# Designing a minibinder against a Vibrio DUF4145 protein

The target is a DUF4145 domain-containing protein from Vibrio, and the sequence used here may cover only one domain of it. The binder is a 63-residue miniprotein. Nothing here has been tested at the bench: the structures and all changes in binding come from computation.

Target sequence: MKIKDDKNKFKGLSNIKNASTWFDVLKSDDRSAVLISCAAFDAKLERILDNSFKSGVSNKVVNQFAKRIDLCFELGLISKQVQSELHALREIRNAFAHNIFGCSFENPDVLNELKKVKSAELAGASFNEPRIYFHTAVLILDNALETVIQQNSASDA

Starting binder: MSEERREELDRRFKRAVEEKDAEEIREVMREVHEAGDPSFLYELFDDHPVGRVFNKKGEFLER

Co-folded model of the target and the binder:
Amino acid sequence: MKIKDDKNKFKGLSNIKNASTWFDVLKSDDRSAVLISCAAFDAKLERILDNSFKSGVSNKVVNQFAKRIDLCFELGLISKQVQSELHALREIRNAFAHNIFGCSFENPDVLNELKKVKSAELAGASFNEPRIYFHTAVLILDNALETVIQQNSASDA
Amino acid sequence: MSEERREELDRRFKRAVEEKDAEEIREVMREVHEAGDPSFLYELFDDHPVGRVFNKKGEFLER
């Protein structure tokens, strides 16, 4: 099987840094927004691991989103809070991937996972508008992961 | 949202990032949400990178 295409399909997503690109992704339908956002985060986690394994250890042995999240946490590269919020997004992605015709931000299982992303609540997003809550969550987590990337890249100097 | 209001929020956000004032960052973000203009959040983050208010493990700092 595999999934060389999944990894390469989102290769450019680890470099998404500007508002117009993120806004275009997040204007898509619910499923597209979720799937693309999670793929971008997985690509950024891969970048974090690549930077950490500069001493020659390949991160290609770890090829699942869930395992990249957990490995980044176990290596001390992301906090427990970031790990937890990324897993919430992964569960939302799984709900959309599993339910190809019926999943939306009105789905209770999706909403229950979304509430776990406390960073969006702190930024003033409301569950009355769950799609905007999701957008805010993506913005905050993207900047959190970019901060992690920058901090770990500085170790190369 | 008016251009004048955008400029006010931009100035407040920039200053809050420079001063590591996480509460003011959140307040500006809250005001953007109240104005119904979430795309402006992405512009603020692009123009004023907030990396100094996240710790090295990605947590948003209180101050």
């Amino acid at each position: 099987m595999k999934i060389k295409d999944d990894k390469n399909k989102f290769k450019g997503l680890s470099n998404i840094k500007n508002a117009s690109t993120w806004f275009d992704v997040l204007k898509s339908d619910d499923r597209s927004a979720v799937l693309i956002s999670c793929a971008a985060f997985d690509a950024k986690l891969e970048r974090i691991l690549d930077n950490s394994f500069k001493s020659g250890v390949s991160n290609k042995v770890v090829n699942q989103f869930a395992k990249r999240i957990d490995l980044c946490f176990e290596l001390g590269l992301i906090s427990k809070q970031v790990q937890s919020e990324l897993h919430a997004l992964r569960e939302i992605r799984n709900a959309f991937a599993h339910n190809i015709f019926g999943c939306s931000f009105e789905n209770p299982d999706v909403l229950n996972e979304l509430k776990k992303v406390k960073s969006a609540e702190l930024a003033g997003a409301s569950f009355n508008e769950p799609r905007i809550y999701f957008h805010t969550a993506v913005l905050i987590l993207d900047n959190a992961l970019e901060t992690v990337i920058q901090q770990n890249s500085a170790s190369d100097a | 949202m008016s251009e004048e209001r955008r400029e006010e929020l931009d100035r407040r956000f920039k200053r809050a990032v420079e001063e590591k004032d996480a509460e003011e960052i959140r307040e500006v973000m809250r005001e953007v949400h109240e104005a119904g203009d979430p795309s402006f959040l992405y512009e603020l983050f692009d123009d004023h990178p907030v990396g100094r208010v996240f710790n090295k493990k990605g947590e948003f700092l209180e101050r």

The target's site is mostly helical. It has hydrophobic residues such as Ala19, Leu26, Leu122, Leu139 and Ile140, polar ones such as Thr136, Asn143 and Thr147, and loops at Gly76–Ser79 and Gly124–Ala125. The binder meets it with its second and third helices and the loop after them. Each mutant is made from the running best and compared with it.

## 1. What does D47N do?

D47N is expected to hurt, so the starting design remains the running best. The mutation removes a negative charge from the binder's third helix. Neither aspartate nor asparagine keeps steady contact with the target, so the contacts do not explain the loss.

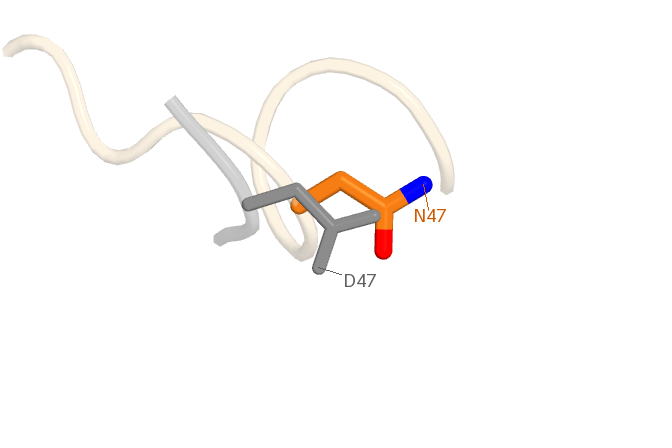
D47N is shown with no target residue near enough to draw; in close-ups, the old side chain is gray, the new one orange and target residues blue. Only one of the repeated predictions is pictured each time, with dashes for its possible hydrogen bonds; only those that persist from model to model count as bonds in the text.

## 2. How does R30W + S39N + F45L + F54L fare?

Predicted affinity decreases sharply, and the mutant is dropped. Beforehand, the binder's Arg30 rests on target Gly124, and its Ser39 on target Phe23. Its Phe45 and Phe54 cover the target helix running from Leu139 to Thr147. The mutant has no reliable placement on the target. Losing two aromatic rings may contribute, but the four effects cannot be separated.

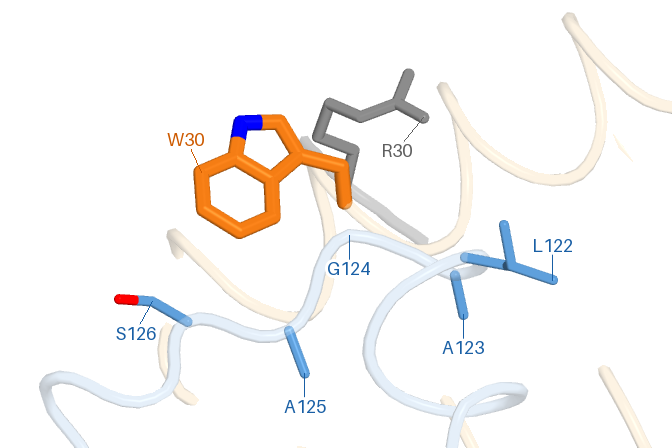
R30W is shown beside target residues Leu122 to Ser126.

## 3. What follows from R26L + Y42L + F45I + K56L?

This mutant is expected to be a far weaker binder, and its position on the target is uncertain. The binder's Tyr42 originally lies against target Ala19, Trp22, Leu26 and Leu139 and hydrogen-bonds to the His135 backbone, a bond leucine's side chain cannot make. Binder Arg26, Phe45 and Lys56, which touch target Leu122, Leu139 and Gln151 respectively, change too, so no single mutation can be blamed.

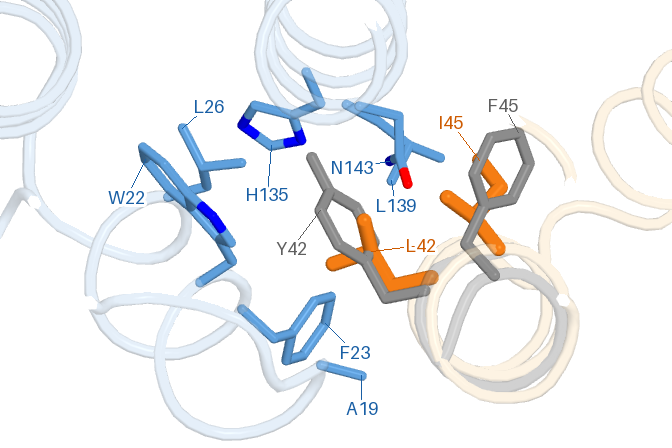
Y42L and F45I are overlaid on the earlier pose, near target Ala19, Trp22, His135, Leu139 and Asn143.

## 4. What does D46L change?

Predicted affinity is lower, and the running best stands. In the third helix, binder Asp46 sits against target Ala19 and hydrogen-bonds to its backbone. Leucine only grazes target Lys17, and binder Lys56 also loses its contact with target Gln151. The exposed backbone probably suits a hydrogen-bond acceptor better than a hydrocarbon.

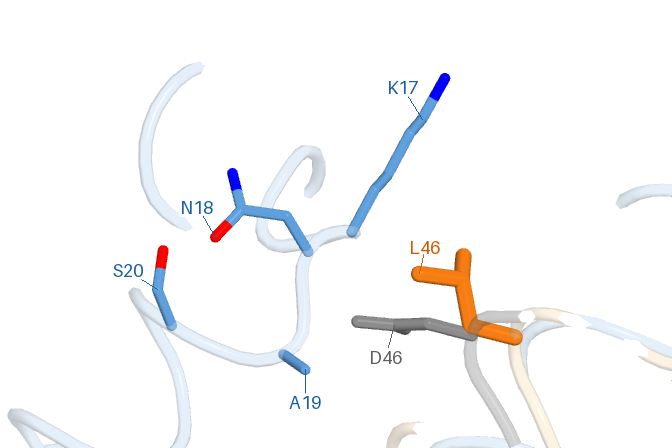
D46L is shown with target Lys17, Asn18, Ala19 and Ser20.

## 5. How does F45Y + K57R fare?

The pair is expected to hurt badly and yields no dependable bound structure. Binder Phe45 originally contacts target Leu139 and Asn143, while binder Lys57 lies along target Ile78 and Ser79, sharing a backbone hydrogen bond with the latter. Tyrosine's added hydroxyl may fit poorly, although this mutant does not isolate it.

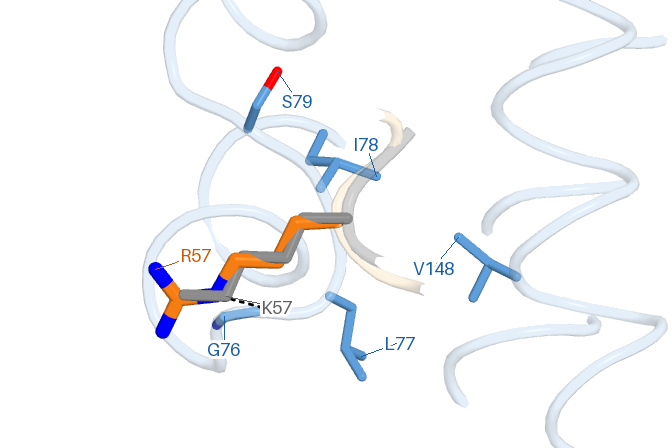
K57R is shown with target Gly76 to Ser79 and Val148.

## 6. What does R26E + R30Q + F45Y + K57M do?

Predicted affinity is much lower, with no trustworthy pose. The binder loses two positive charges next to target Leu122 and Gly124, and another beside target Ser79. It also carries tyrosine at position 45 again, which adds suspicion without settling the cause.

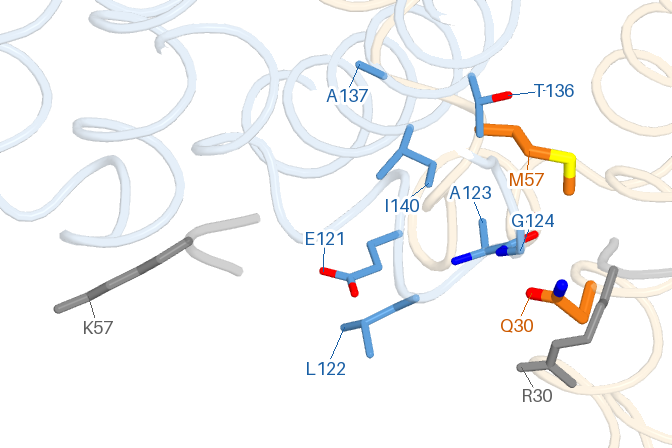
K57M and R30Q are overlaid on the earlier pose, with target residues including Leu122, Ala123, Gly124 and Ile140.

## 7. What follows from F54L?

F54L is expected to make a much weaker binder. From its loop, binder Phe54 spreads across target Ile140, Asn143, Ala144 and Thr147. With leucine, the complex can no longer be modelled with confidence. Both side chains are hydrophobic, so the patch probably needs the ring's broad, flat surface.

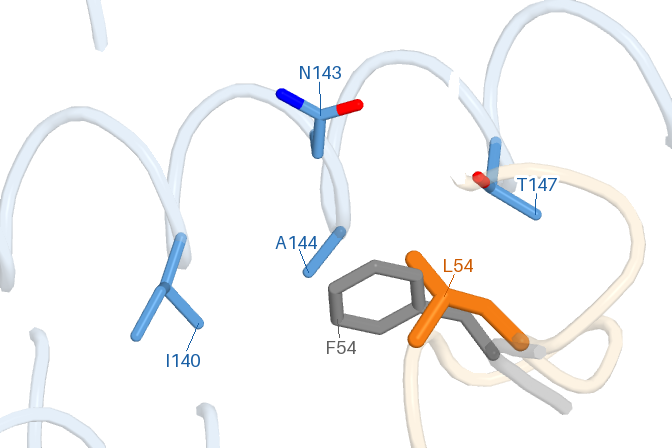
F54L is shown against target Ile140, Asn143, Ala144 and Thr147.

## 8. What does F45M change?

Predicted affinity falls steeply. Methionine replaces the binder ring that lies on target Leu139 and Asn143, and no convincing pose remains. A flexible chain seems a poor substitute for the rigid ring. The earlier leucine, isoleucine and tyrosine mutants are consistent with a close fit around phenylalanine.

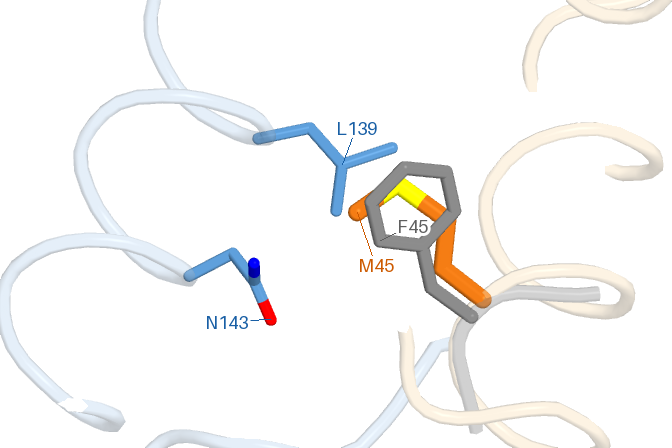
F45M is shown beside target Leu139 and Asn143.

## 9. How does R30Y + F45L fare?

This pair is expected to hurt greatly, leaving the binding mode unresolved. The binder gains a ring next to target Gly124 and loses one over target Leu139. Its apparent need for Phe45 could account for the result, so little is learned about tyrosine at position 30.

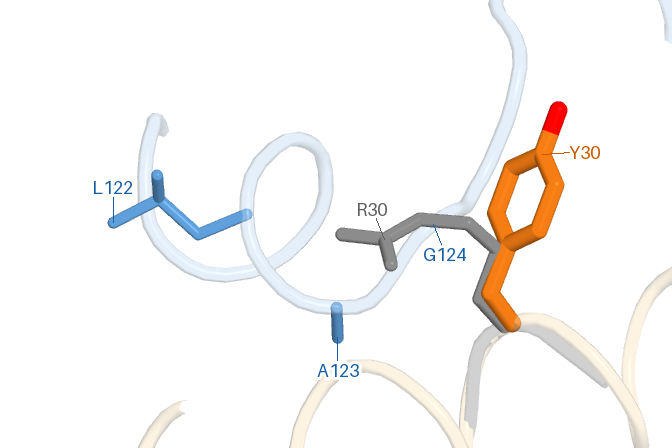
R30Y is overlaid on the earlier pose beside target Leu122, Ala123 and Gly124.

## 10. What does K20R + A22G + K57R + E59D do?

Predicted affinity increases, and this mutant becomes the running best. Binder Arg57 keeps lysine's contacts with target Ile78 and Ser79, including the backbone hydrogen bond, and also reaches target Leu77. The shorter binder Asp59 still hydrogen-bonds to target Ser79 but no longer packs against it. Binder positions 20 and 22 have no stable target contact before or after.

Arginine's wider reach may help, though the gain belongs to all four mutations together. Its acceptance here also points toward F45Y as the trouble in mutant 5.

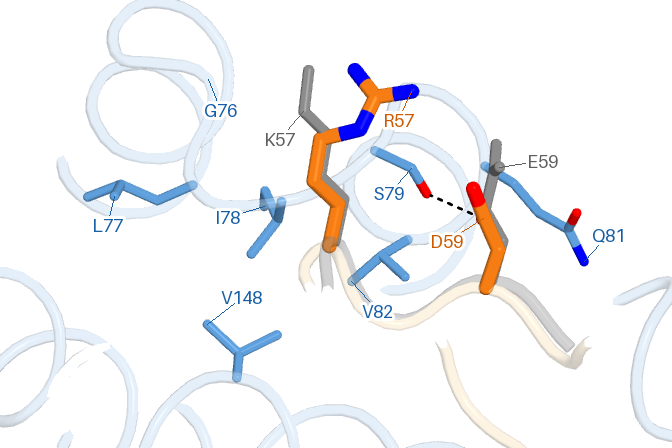
K57R and E59D are shown with target Gly76 to Ser79, Gln81 and Val82.

## 11. What follows from R26L?

Predicted affinity is far lower, so mutant 10 remains the running best. In the second helix, binder Arg26 leans on target Leu122. Leucine might seem a natural partner there, yet the mutant cannot be placed reliably. Arginine's length or charge may matter in a way this one contact does not reveal.

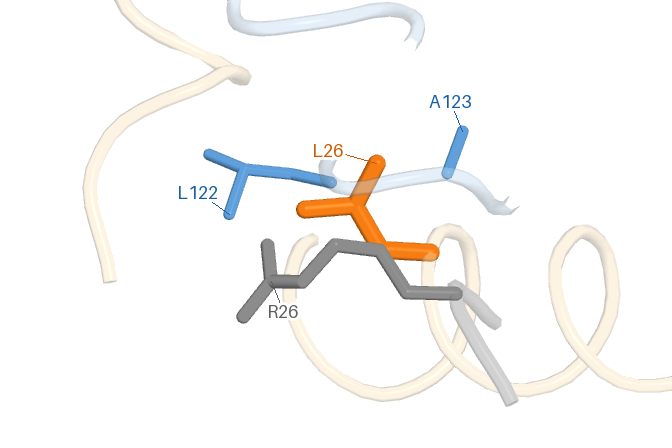
R26L is shown beside target Leu122 and Ala123.

## 12. What does E27A + D47N change?

The pair is expected to help, and both mutations join the running best. They remove negative charges from the binder's second and third helices. Neither position holds a steady target contact before or after, so any benefit is presumably indirect. D47N alone is expected to hurt the starting design, but the background now differs, so E27A cannot take sole credit.

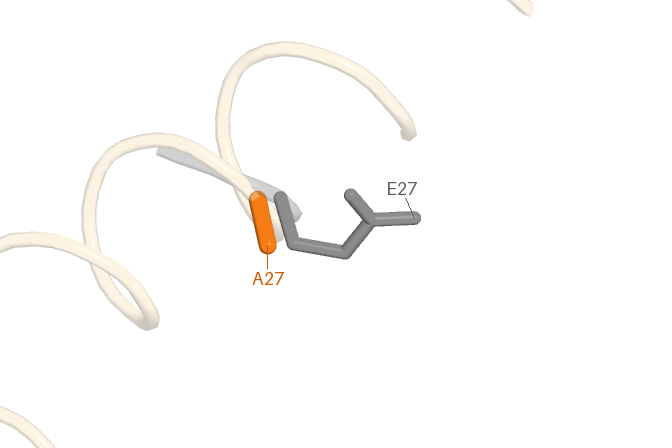
E27A is shown with no target residue near enough to draw.

## 13. How does R30P + Y42A + E43F + R57A fare?

Predicted affinity drops a long way, and no credible pose emerges. In the running best, binder Arg30 hydrogen-bonds to the backbones of target Leu122 and Ala123. Proline cannot donate hydrogen bonds and tends to distort helices. The alanines remove the binder's Tyr42 ring and the Arg57 side chain that spans target Gly76 to Ser79, while binder Glu43 has no steady contact to lose. Several of these changes could be responsible.

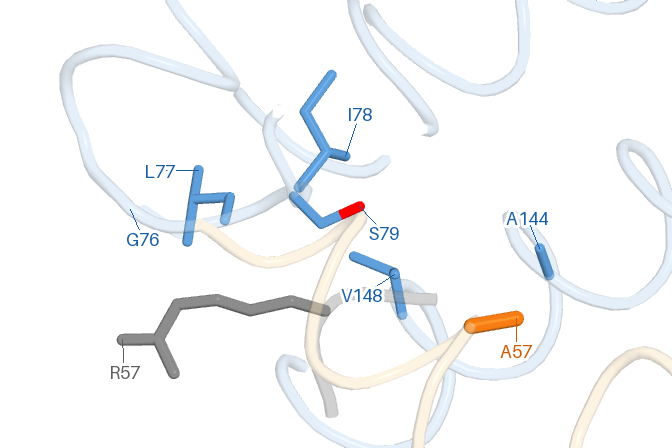
R57A is overlaid on the earlier pose near target Gly76 to Ser79, Ala144 and Val148.

## 14. What does R30P + F54V + K56A + D59Y do?

The mutant is expected to be a far weaker binder, with its placement in doubt. Besides putting proline in the second helix, it shrinks binder Phe54 and trims binder Lys56, which touches target Gln151. It also replaces binder Asp59, the hydrogen-bond partner of target Ser79. The outcome agrees with F54L, but the causes are entangled.

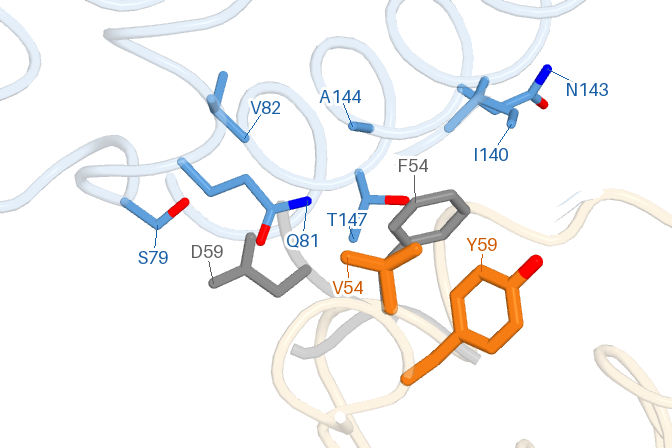
D59Y and F54V are overlaid on the earlier pose near target Ser79, Gln81, Ile140, Asn143 and Thr147.

## 15. What follows from R26L on the current background?

R26L is again expected to hurt severely, and mutant 12 stays the running best. This time binder Leu26 does settle against target Leu122 and adds a contact with Ala123. The contacts therefore do not explain the loss, and touching more residues need not raise predicted affinity.

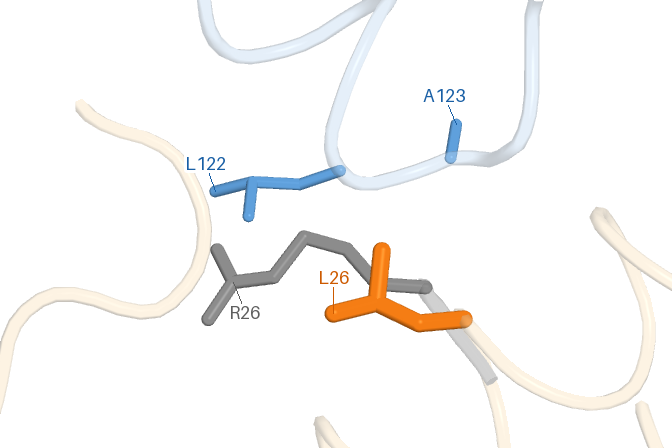
R26L is shown with target Leu122 and Ala123.

## 16. What does L61I change?

Predicted affinity is higher, and L61I is kept. Neither side chain at this binder loop position steadily touches the target, and binder Val50 even loses its contact with target Asn143. Isoleucine branches closer to the backbone and may alter the loop's shape, but the contacts offer no explanation.

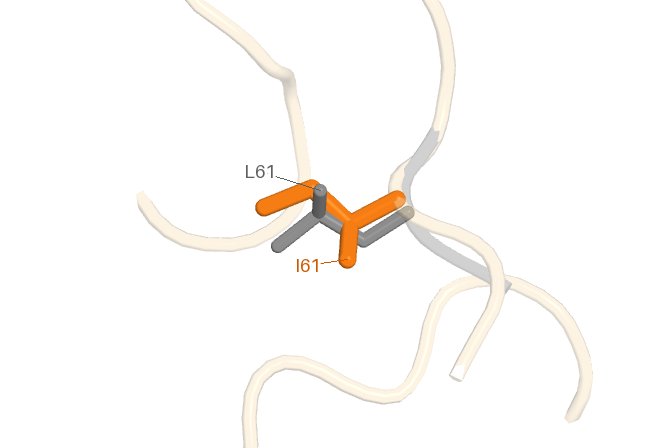
L61I is shown with no target residue near enough to draw.

## What this target wants

The best design overall is mutant 16, carrying K20R + A22G + E27A + D47N + K57R + E59D + L61I. Its predicted affinity is far higher than the starting design's, and its interface is modelled with confidence.

Final binder: MSEERREELDRRFKRAVEERDGEEIRAVMREVHEAGDPSFLYELFDNHPVGRVFNKRGDFIER

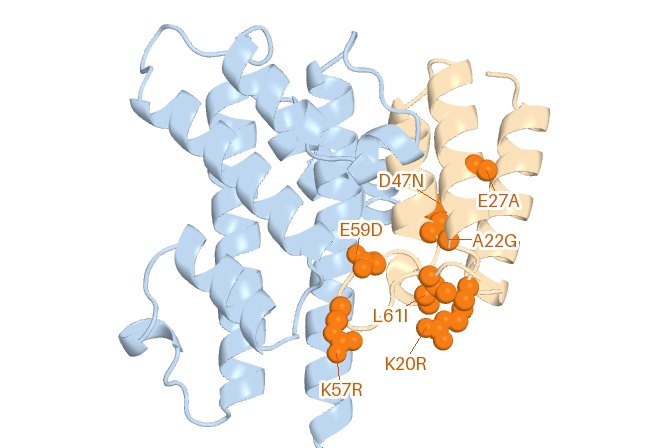
The final complex has the target in pale blue, the binder in pale orange and the changed side chains as orange spheres.

The predictions favor phenylalanine at binder positions 45 and 54, covering the target helix from Leu139 to Thr147. They also favor arginine over leucine at binder position 26, beside target Leu122, and a hydrogen-bond acceptor such as binder Asp46 at the target's Ala19 backbone. Single mutations support all four preferences.

Evidence elsewhere is less direct. In the final model, binder Tyr42 lies among hydrophobic target residues and hydrogen-bonds to target His135, while binder Arg30 bonds to the target backbone at Leu122 and Ala123. Binder Arg57 and Asp59 provide polar partners for the target's Gly76–Ser79 loop. These positions change only in combinations. Binder Met29, His33 and Pro38 also contact the target but are never varied.

The predictions argue against replacing the interface rings with aliphatic side chains, or putting leucine at binder positions 26 and 46. Proline at binder position 30 and tyrosine at 45 are suspect too. They favor keeping the central contacts while trying conservative changes at the edge and at positions that do not touch the target.